Student: Which surface of the target does this antibody Fv cover?

Tutor: The target is a DUF5615 domain-containing protein from Cytophagia. The Fv covers two helical stretches, a strand and adjoining loops, where charged and hydrophobic side chains mingle. All structures and outcomes here come from evaluating modelled interfaces, not from measurement.

Student: The target sequence is: MKLLLDENVDVRFKFRFENTIHEVFTVRDMEWNGIKNGKLLQLAAEKGFNAFLCVDKNLPYQQNLTTLALPVIVLNVHRNVLPSLKQLLPDLLVLLNQTLKNQVYIVG

The starting design is: VH: EVQLVESGGGLVKPGGSLKLSCAASGFTSDIVVMSWVRQTPEKRLEWVAMIYSVGGSIYYPDSVKGRFTISRDNAKNTLYLQMSSLRSEDTAMYYCARKDLSTNREYWGQGTLVTVSS VL: DIQMTQSPASQSASLGESVTITCLASQTVKYYIAWYQQKPGKSPQLLIYADDNLADGVPSRFSGSGSGTKFSFKISSLQAEDFVSYYCQQDYDDRLTFGGGTKLEIK

Backbone model:
Amino acid sequence: MKLLLDENVDVRFKFRFENTIHEVFTVRDMEWNGIKNGKLLQLAAEKGFNAFLCVDKNLPYQQNLTTLALPVIVLNVHRNVLPSLKQLLPDLLVLLNQTLKNQVYIVG
Amino acid sequence: EVQLVESGGGLVKPGGSLKLSCAASGFTSDIVVMSWVRQTPEKRLEWVAMIYSVGGSIYYPDSVKGRFTISRDNAKNTLYLQMSSLRSEDTAMYYCARKDLSTNREYWGQGTLVTVSS
Amino acid sequence: DIQMTQSPASQSASLGESVTITCLASQTVKYYIAWYQQKPGKSPQLLIYADDNLADGVPSRFSGSGSGTKFSFKISSLQAEDFVSYYCQQDYDDRLTFGGGTKLEIK
């Protein structure tokens, strides 16, 4: 999958997808900093992204959930730090092996 | 095999102009950051221009802003640095660098020498 | 600009020893720190990126750590080929700033 990582996620998590089939890019990599979340998801879908990964539990509720342009995966961690994010990686990879719908998924 | 080759360096008087080229070959990804980095005679490293392939955003440090222009020709797979109003402190080895944003692999050329002297 | 203060400027050590090089950022760069090796007459080579990730093909005797403003680079069990120059670099704000460099010399 081609995955878009929200700018607020610890950038080191991007590199924990080594040895997987997934390609991971950050919002910063695409120069989409500051783009509003609705437009951000639309741009990601147009550029061929398969899912958006974030830590902001409120971000999905800032969107119209009936018209999501892309699957949104919330990484449900107590702290937005690499050790916490790494603990979610096995369950995240299981989820990513499925065909995802344009809805909110919670890992953790 | 991936390769970056710089050219266009040489001797130039203060106030002069020079255009550097960086020919790229063998790359399979085009989601990249391309940059020019110089190394002074004192061995200090300084980036002088950066361009994102997606969106085309360009960044310069204040030391060269308004004097240097980065550009690219995608058909020729070539990155350029147009330098004008050159000063003695611009004397350096100029490297071209390319970072694959997917893998974070970086590739550097061999460098081209620019000498600014009266 | 974010200033990167690298220390020491030079360091002597013997084969098999360990050395640590430090960089201080004038403001937080979170984990956006890289470490480069430069051999004489060659371009810089990326060793470590995003604080603690080894670049492809880099031996495990090289390591990085730190966060925010304070970063360390360590070489364990020094080999003859390690006595060259090293630079830190921040990549937080699209204004890539390098440390002043450290020349590592054999005793």
């Amino acid at each position: 999958m081609k995955l878009l990582l929200d700018e607020n996620v610890d950038v080191r998590f991007k590199f924990r997808f080594e040895n997987t089939i997934h390609e991971v890019f950050t919002v910063r990599d695409m120069e989409w900093n500051g783009i509003k979340n609705g437009k951000l998801l639309q741009l990601a879908a147009e550029k061929g992204f398969n899912a958006f990964l974030c830590v902001d539990k409120n971000l999905p509720y800032q969107q119209n959930l009936t018209t999501l342009a892309l699957p949104v995966i919330v990484l449900n961690v107590h702290r937005n730090v690499l050790p916490s994010l790494k603990q979610l990686l096995p369950d995240l990879l299981v989820l990513l092996n499925q065909t995802l719908k344009n809805q909110v998924y919670i890992v953790g | 095999e991936v390769q970056l080759v710089e050219s266009g360096g040489g001797l130039v008087k203060p106030g002069g102009s020079l255009k550097l080229s960086c020919a790229a070959s063998g790359f399979t990804s085009d989601i990249v950051v391309m940059s020019w980095v110089r190394q002074t005679p004192e061995k200090r490293l300084e980036w002088v221009a950066m361009i994102y392939s997606v969106g085309g955003s360009i960044y310069y440090p204040d030391s060269v802003k308004g004097r240097f222009t980065i550009s690219r020709d995608n058909a020729k797979n070539t990155l350029y640095l147009q330098m004008s109003s050159l000063r003695s402190e611009d004397t350096a080895m100029y490297y071209c660098a390319r970072k694959d944003l997917s893998t974070n692999r970086e590739y550097w050329g061999q460098g081209t020498l620019v000498t600014v002297s009266s | 600009d974010i200033q990167m203060t690298q220390s020491p400027a030079s360091q002597s050590a013997s084969l098999g020893e360990s050395v640590t090089i430090t960089c201080l950022a004038s403001q937080t760069v979170k984990y956006y720190i890289a470490w480069y090796q430069q051999k004489p007459g060659k371009s810089p080579q990326l060793l470590i990126y995003a604080d603690d990730n080894l670049a492809d093909g880099v031996p495990s005797r090289f390591s990085g750590s730190g966060s925010g403003t304070k970063f360390s680079f360590k070489i364990s069990s020094l080999q003859a080929e390690d006595f060259v120059s090293y630079y830190c670099q921040q990549d937080y704000d699209d204004r890539l700033t390098f440390g002043g460099g450290t020349k590592l010399e054999i005793k």

Numbering runs sequentially along each chain. What happens in the first trial, light-chain D51K?

Tutor: Predicted binding is reduced. This CDR-L2 aspartate forms a salt bridge with target R12, whereas the lysine variant cannot be placed reliably. Putting a positive charge beside an arginine probably turns attraction into repulsion.

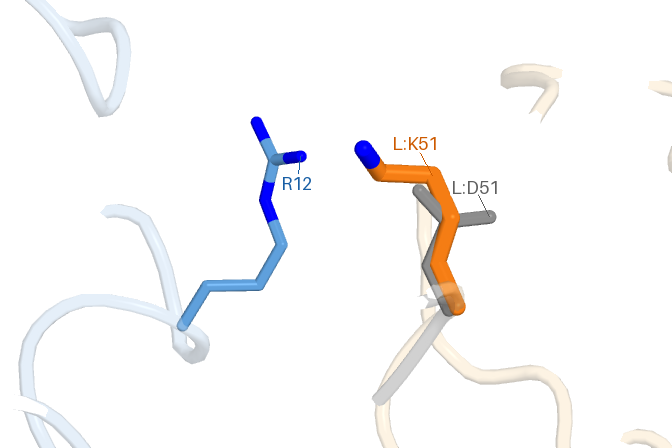
Light-chain D51K is overlaid on the parent pose, with the old side chain gray, the new one orange and target R12 blue. Dashes in these pictures mark polar contacts in a single prediction; the description keeps to bonds found in a majority of the models.

Student: What about light-chain Y32Q, in CDR-L1?

Tutor: It is predicted to bind more weakly. The tyrosine rests against target V11 and R28, and with glutamine the pose is uncertain. A flexible amide may be a poor replacement for that broad ring.

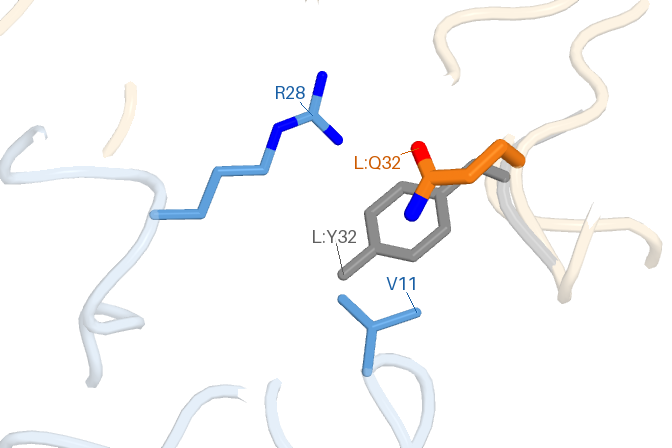
Light-chain Y32Q is overlaid on the parent pose beside target V11 and R28.

Student: And light-chain D52E, in CDR-L2?

Tutor: Predicted binding is essentially unchanged. The aspartate only grazes target R12 and R16, while the longer glutamate lies against R12 and forms a salt bridge with R16. The contacts do not explain the lack of benefit, and the starting design remains the parent sequence.

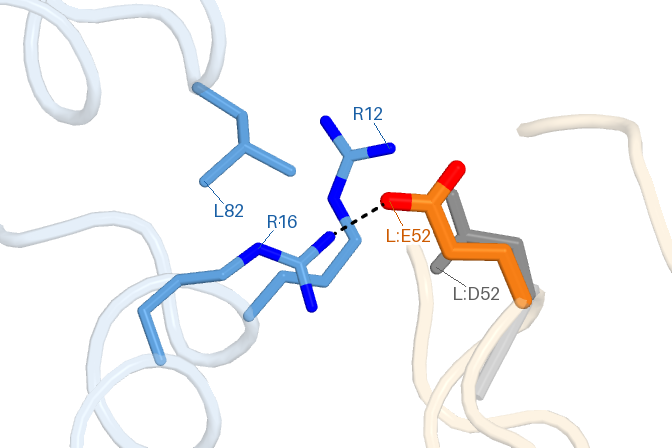
Light-chain D52E is shown with target R12, R16 and L82.

Student: How does heavy-chain S102K fare in CDR-H3?

Tutor: Computed binding goes up. Serine touches target F25; lysine keeps that contact and also reaches target E23, forming a salt bridge. Its long hydrocarbon stem and charged tip seem suited to this aromatic and acidic strand. Elsewhere, backbone hydrogen bonds appear from heavy-chain G55 to target E31 and from light-chain D93 to target R28, while heavy-chain Y59 loses its hydrogen bond to target E31. This becomes the parent sequence.

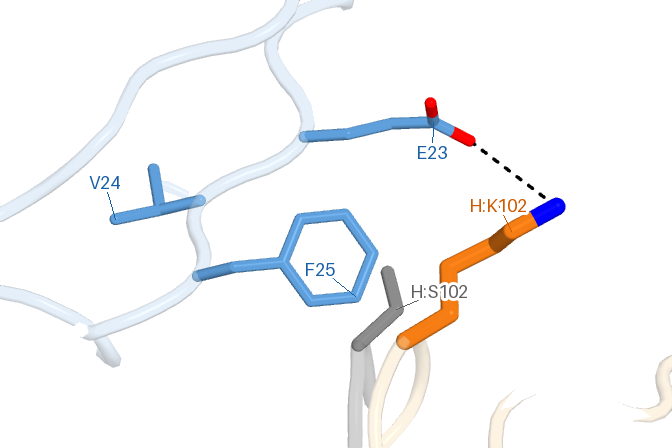
Heavy-chain S102K is shown with target E23, V24 and F25.

Student: What does light-chain D91E do in CDR-L3?

Tutor: It is predicted to destabilize the complex. The aspartate makes a backbone hydrogen bond to target R28, which glutamate hardly contacts. Light-chain Y32 gains packing against that arginine, but light-chain D93 loses its backbone bond to it, and heavy-chain G55 and S57 lose theirs to target E31. With charge conserved, the extra length presumably disturbs the fit.

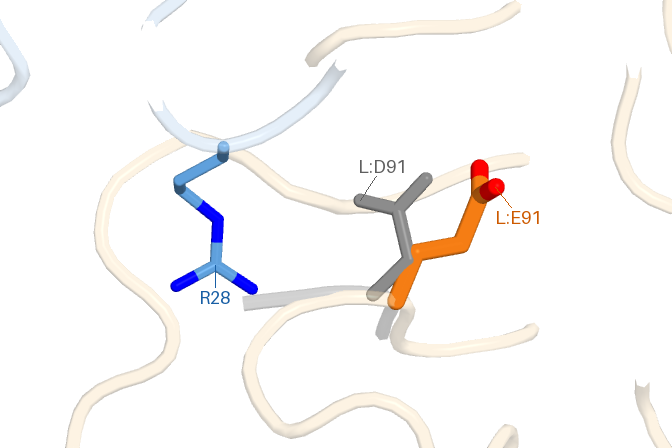
Light-chain D91E appears beside target R28.

Student: And the light-chain N53L substitution?

Tutor: Computed binding stays about level. Both residues at this CDR-L2 position lean on target F15, but leucine gives up the hydrogen bond to target R16. That bond may contribute little, or hydrophobic packing may compensate. Asparagine stays.

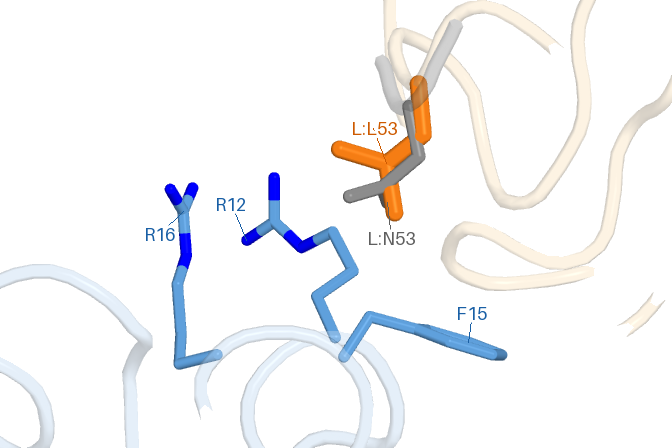
Light-chain N53L is shown with target R12, F15 and R16.

Student: What comes of light-chain Y32W?

Tutor: It is far inferior by the score. In this parent sequence the tyrosine sits against target V11, and tryptophan yields no dependable pose. Aromatic character alone seems insufficient, perhaps because the larger ring system does not fit.

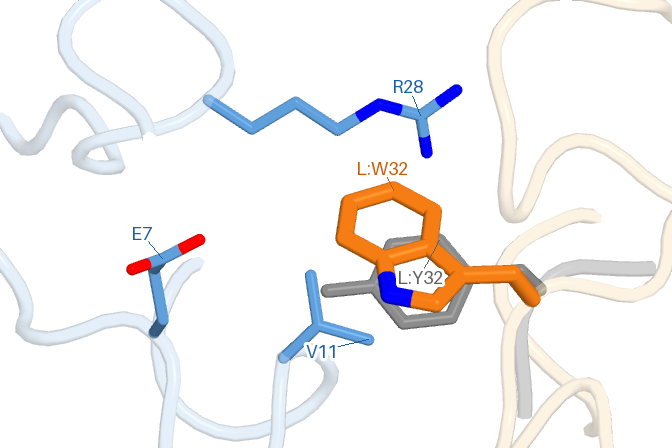
Light-chain Y32W is shown with target E7, V11 and R28.

Student: How about heavy-chain Y52Q, in CDR-H2?

Tutor: Computed binding goes down. The tyrosine lies against target E31, while the glutamine variant's placement is unclear. The ring probably offers the glutamate a flat packing surface that an amide cannot match.

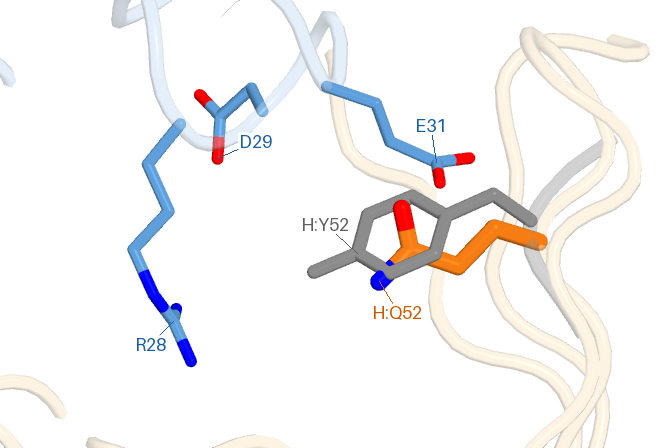
Heavy-chain Y52Q appears with target R28, D29 and E31.

Student: And heavy-chain Y52N?

Tutor: It too is predicted to bind more weakly than the parent sequence. No trustworthy pose shows what replaces the ring's contact with target E31. Both amides fall short, suggesting that hydrogen-bonding ability alone cannot stand in for tyrosine.

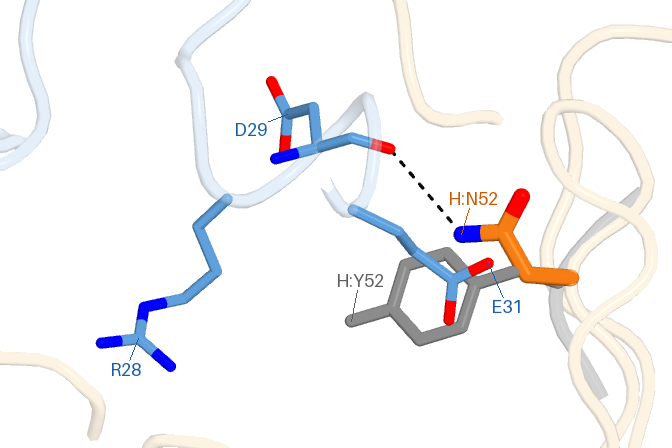
Heavy-chain Y52N appears with target R28, D29 and E31.

Student: What happens with light-chain Y32E?

Tutor: Predicted binding is greatly reduced. Tyrosine's packing against target V11 gives way to an uncertain pose, and a charge beside that hydrophobic residue may be costly. Together with glutamine and tryptophan, this suggests that tyrosine's particular size and chemistry matter.

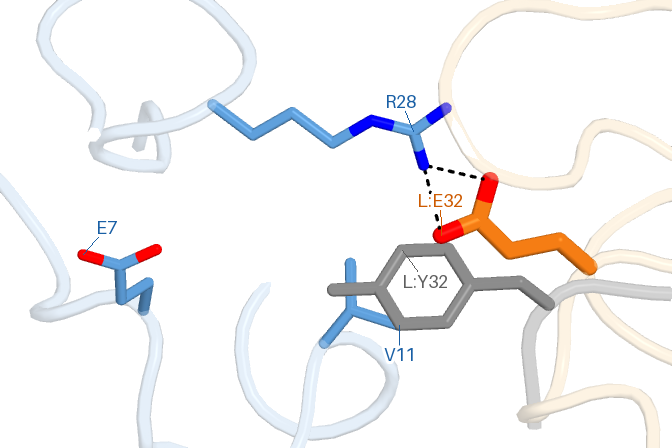
Light-chain Y32E is shown with target E7, V11 and R28.

Student: What about heavy-chain G55L, in CDR-H2?

Tutor: It is predicted to bind much more tightly. Glycine offers target E31 only a backbone hydrogen bond; leucine keeps it and adds packing against the same residue. Heavy-chain V54 also gains a backbone bond to that glutamate. A snugger loop around it plausibly outweighs the losses, a salt bridge from light-chain D52 to target R12 and the backbone bond from light-chain D93 to target R28. Leucine joins the parent sequence.

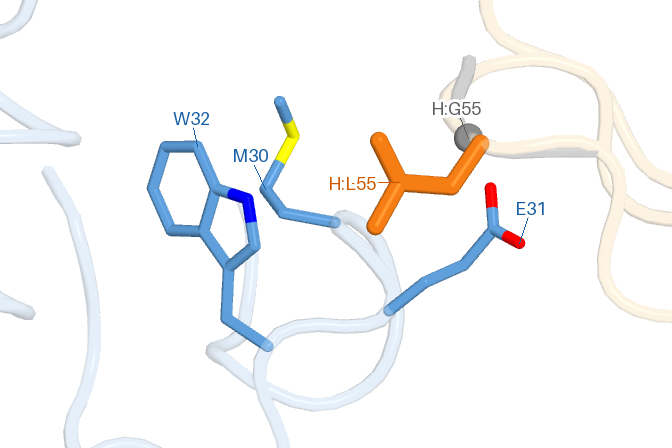
Heavy-chain G55L is shown with target M30, E31 and W32.

Student: How does a trial combining heavy-chain V32Y with light-chain D94N and L96I turn out?

Tutor: Predicted binding is improved. Light-chain position 94, in CDR-L3, trades a salt bridge with target R28 for a hydrogen bond. The other two positions make no consistent target contact before or after. Meanwhile, target R28 gains hydrogen bonds from heavy-chain Y52 and the light-chain Y92 backbone, and heavy-chain I31 meets target M30. The loops may settle differently, but no single substitution can be credited. All three enter the parent sequence.

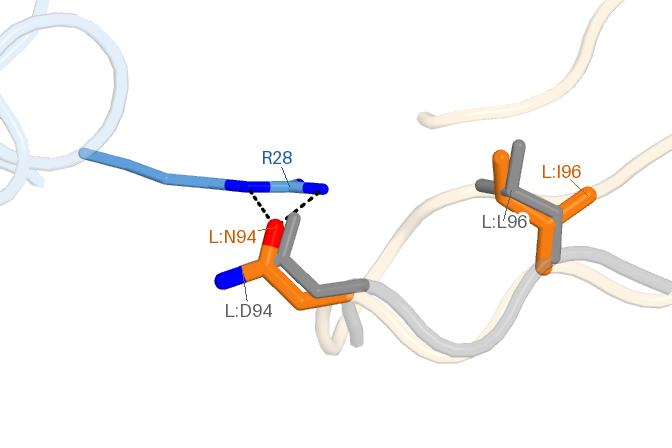
Light-chain D94N and L96I are shown with target R28.

Student: And heavy-chain S57N, in CDR-H2?

Tutor: It is about equal by the score. Like serine, asparagine touches target E31 and hydrogen-bonds to it through both backbone and side chain. Either small polar residue seems to serve, and serine is retained.

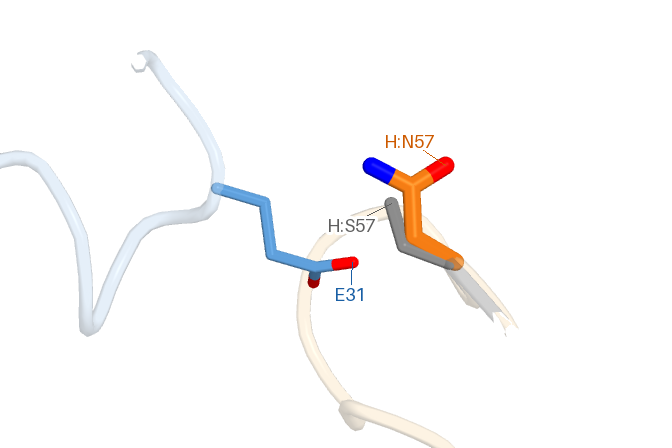
Heavy-chain S57N appears beside target E31.

Student: What about heavy-chain Y52E, L55Y and S57Y together?

Tutor: They are predicted to destabilize the complex severely. All three original residues contact target E31, and heavy-chain Y52 also bonds to target R28; the variant has no reliable arrangement. Repulsion between glutamates or crowding by the new rings could be responsible, but their effects cannot be separated.

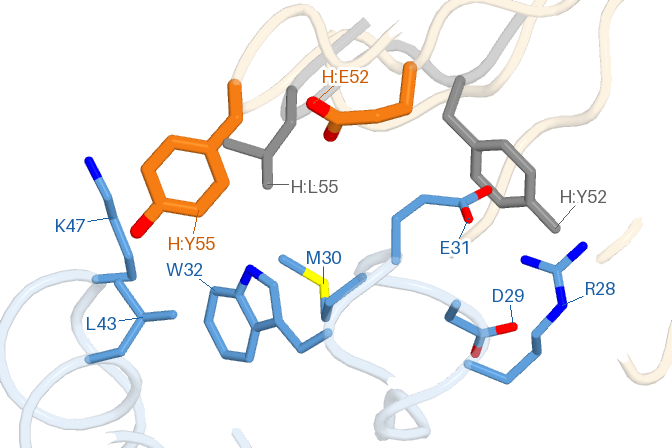
Heavy-chain L55Y and Y52E are shown with target residues including R28, M30, E31 and W32.

Student: What does light-chain N53Y do?

Tutor: Predicted binding is practically unchanged. Asparagine touches target F15 and hydrogen-bonds to target R16. Tyrosine spreads across target R12, F15 and R16 and bonds instead to the backbone of R12. As with leucine, the position appears tolerant, and the parent sequence stands.

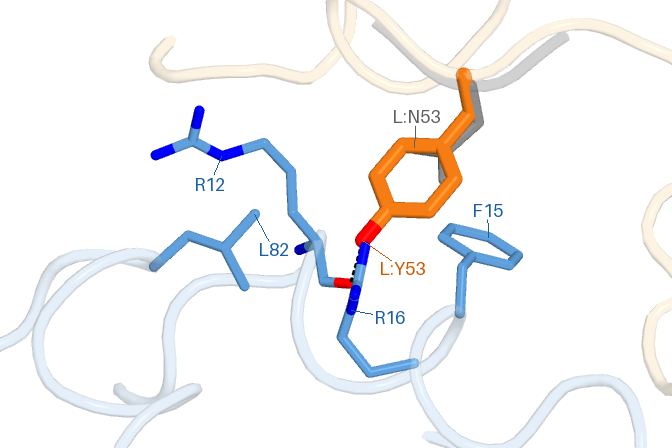
Light-chain N53Y is shown with target R12, F15, R16 and L82.

Student: And heavy-chain V33T and S57N with light-chain Y92G?

Tutor: Computed binding holds roughly steady. Heavy-chain position 33, in CDR-H1, has no lasting target contact either way, and heavy-chain N57 preserves the bonds to target E31. Glycine loses the backbone bond that light-chain Y92 makes to target R28. Light-chain Y31 shifts from target D10 and R12 to target V11 and R28, while light-chain Y32 picks up target R12. These changes may offset one another, and none is carried forward.

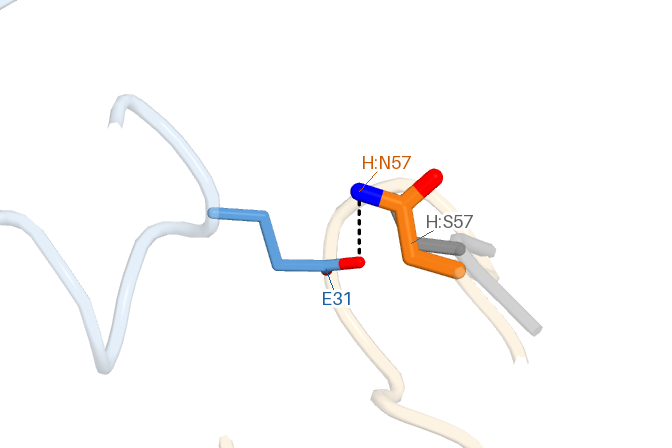
Heavy-chain S57N is shown next to target E31.

Student: Which design is best overall?

Tutor: The one carrying heavy-chain V32Y, G55L and S102K with light-chain D94N and L96I. It is predicted to bind far more tightly than the starting design, and its interface is modelled with confidence.

Its sequence is: VH: EVQLVESGGGLVKPGGSLKLSCAASGFTSDIYVMSWVRQTPEKRLEWVAMIYSVLGSIYYPDSVKGRFTISRDNAKNTLYLQMSSLRSEDTAMYYCARKDLKTNREYWGQGTLVTVSS VL: DIQMTQSPASQSASLGESVTITCLASQTVKYYIAWYQQKPGKSPQLLIYADDNLADGVPSRFSGSGSGTKFSFKISSLQAEDFVSYYCQQDYDNRITFGGGTKLEIK

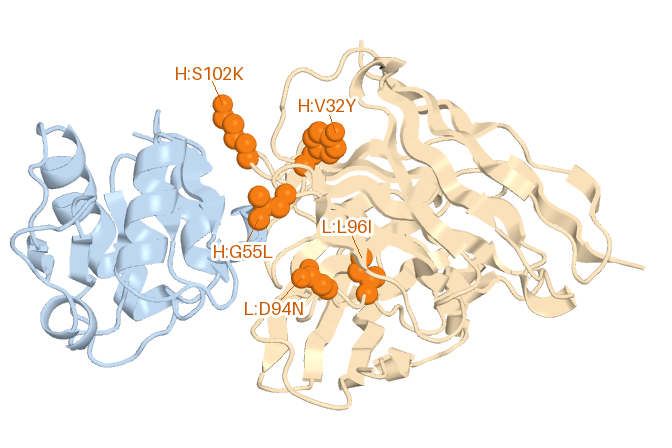
The final complex shows the target in pale blue and the binder in pale orange, with side chains that differ from the start as orange spheres.

Student: So what does this target want from a binder?

Tutor: The predictions favor a CDR-H2 that surrounds target E31 with backbone hydrogen bonds, using tyrosine at heavy-chain 52, leucine at 55 and a small polar residue at 57. They also favor lysine at heavy-chain 102, spanning target F25 and E23.

On the light chain, they favor tyrosine at 32 against target V11, and aspartates at 51 and 91 facing target R12 and R28 respectively. Light-chain 53, beside target F15, accepts varied side chains, though extra contacts there bring no predicted gain.

They argue against a positive charge at light-chain 51, a longer acid at light-chain 91, amides at heavy-chain 52, and an amide, acid or larger ring at light-chain 32.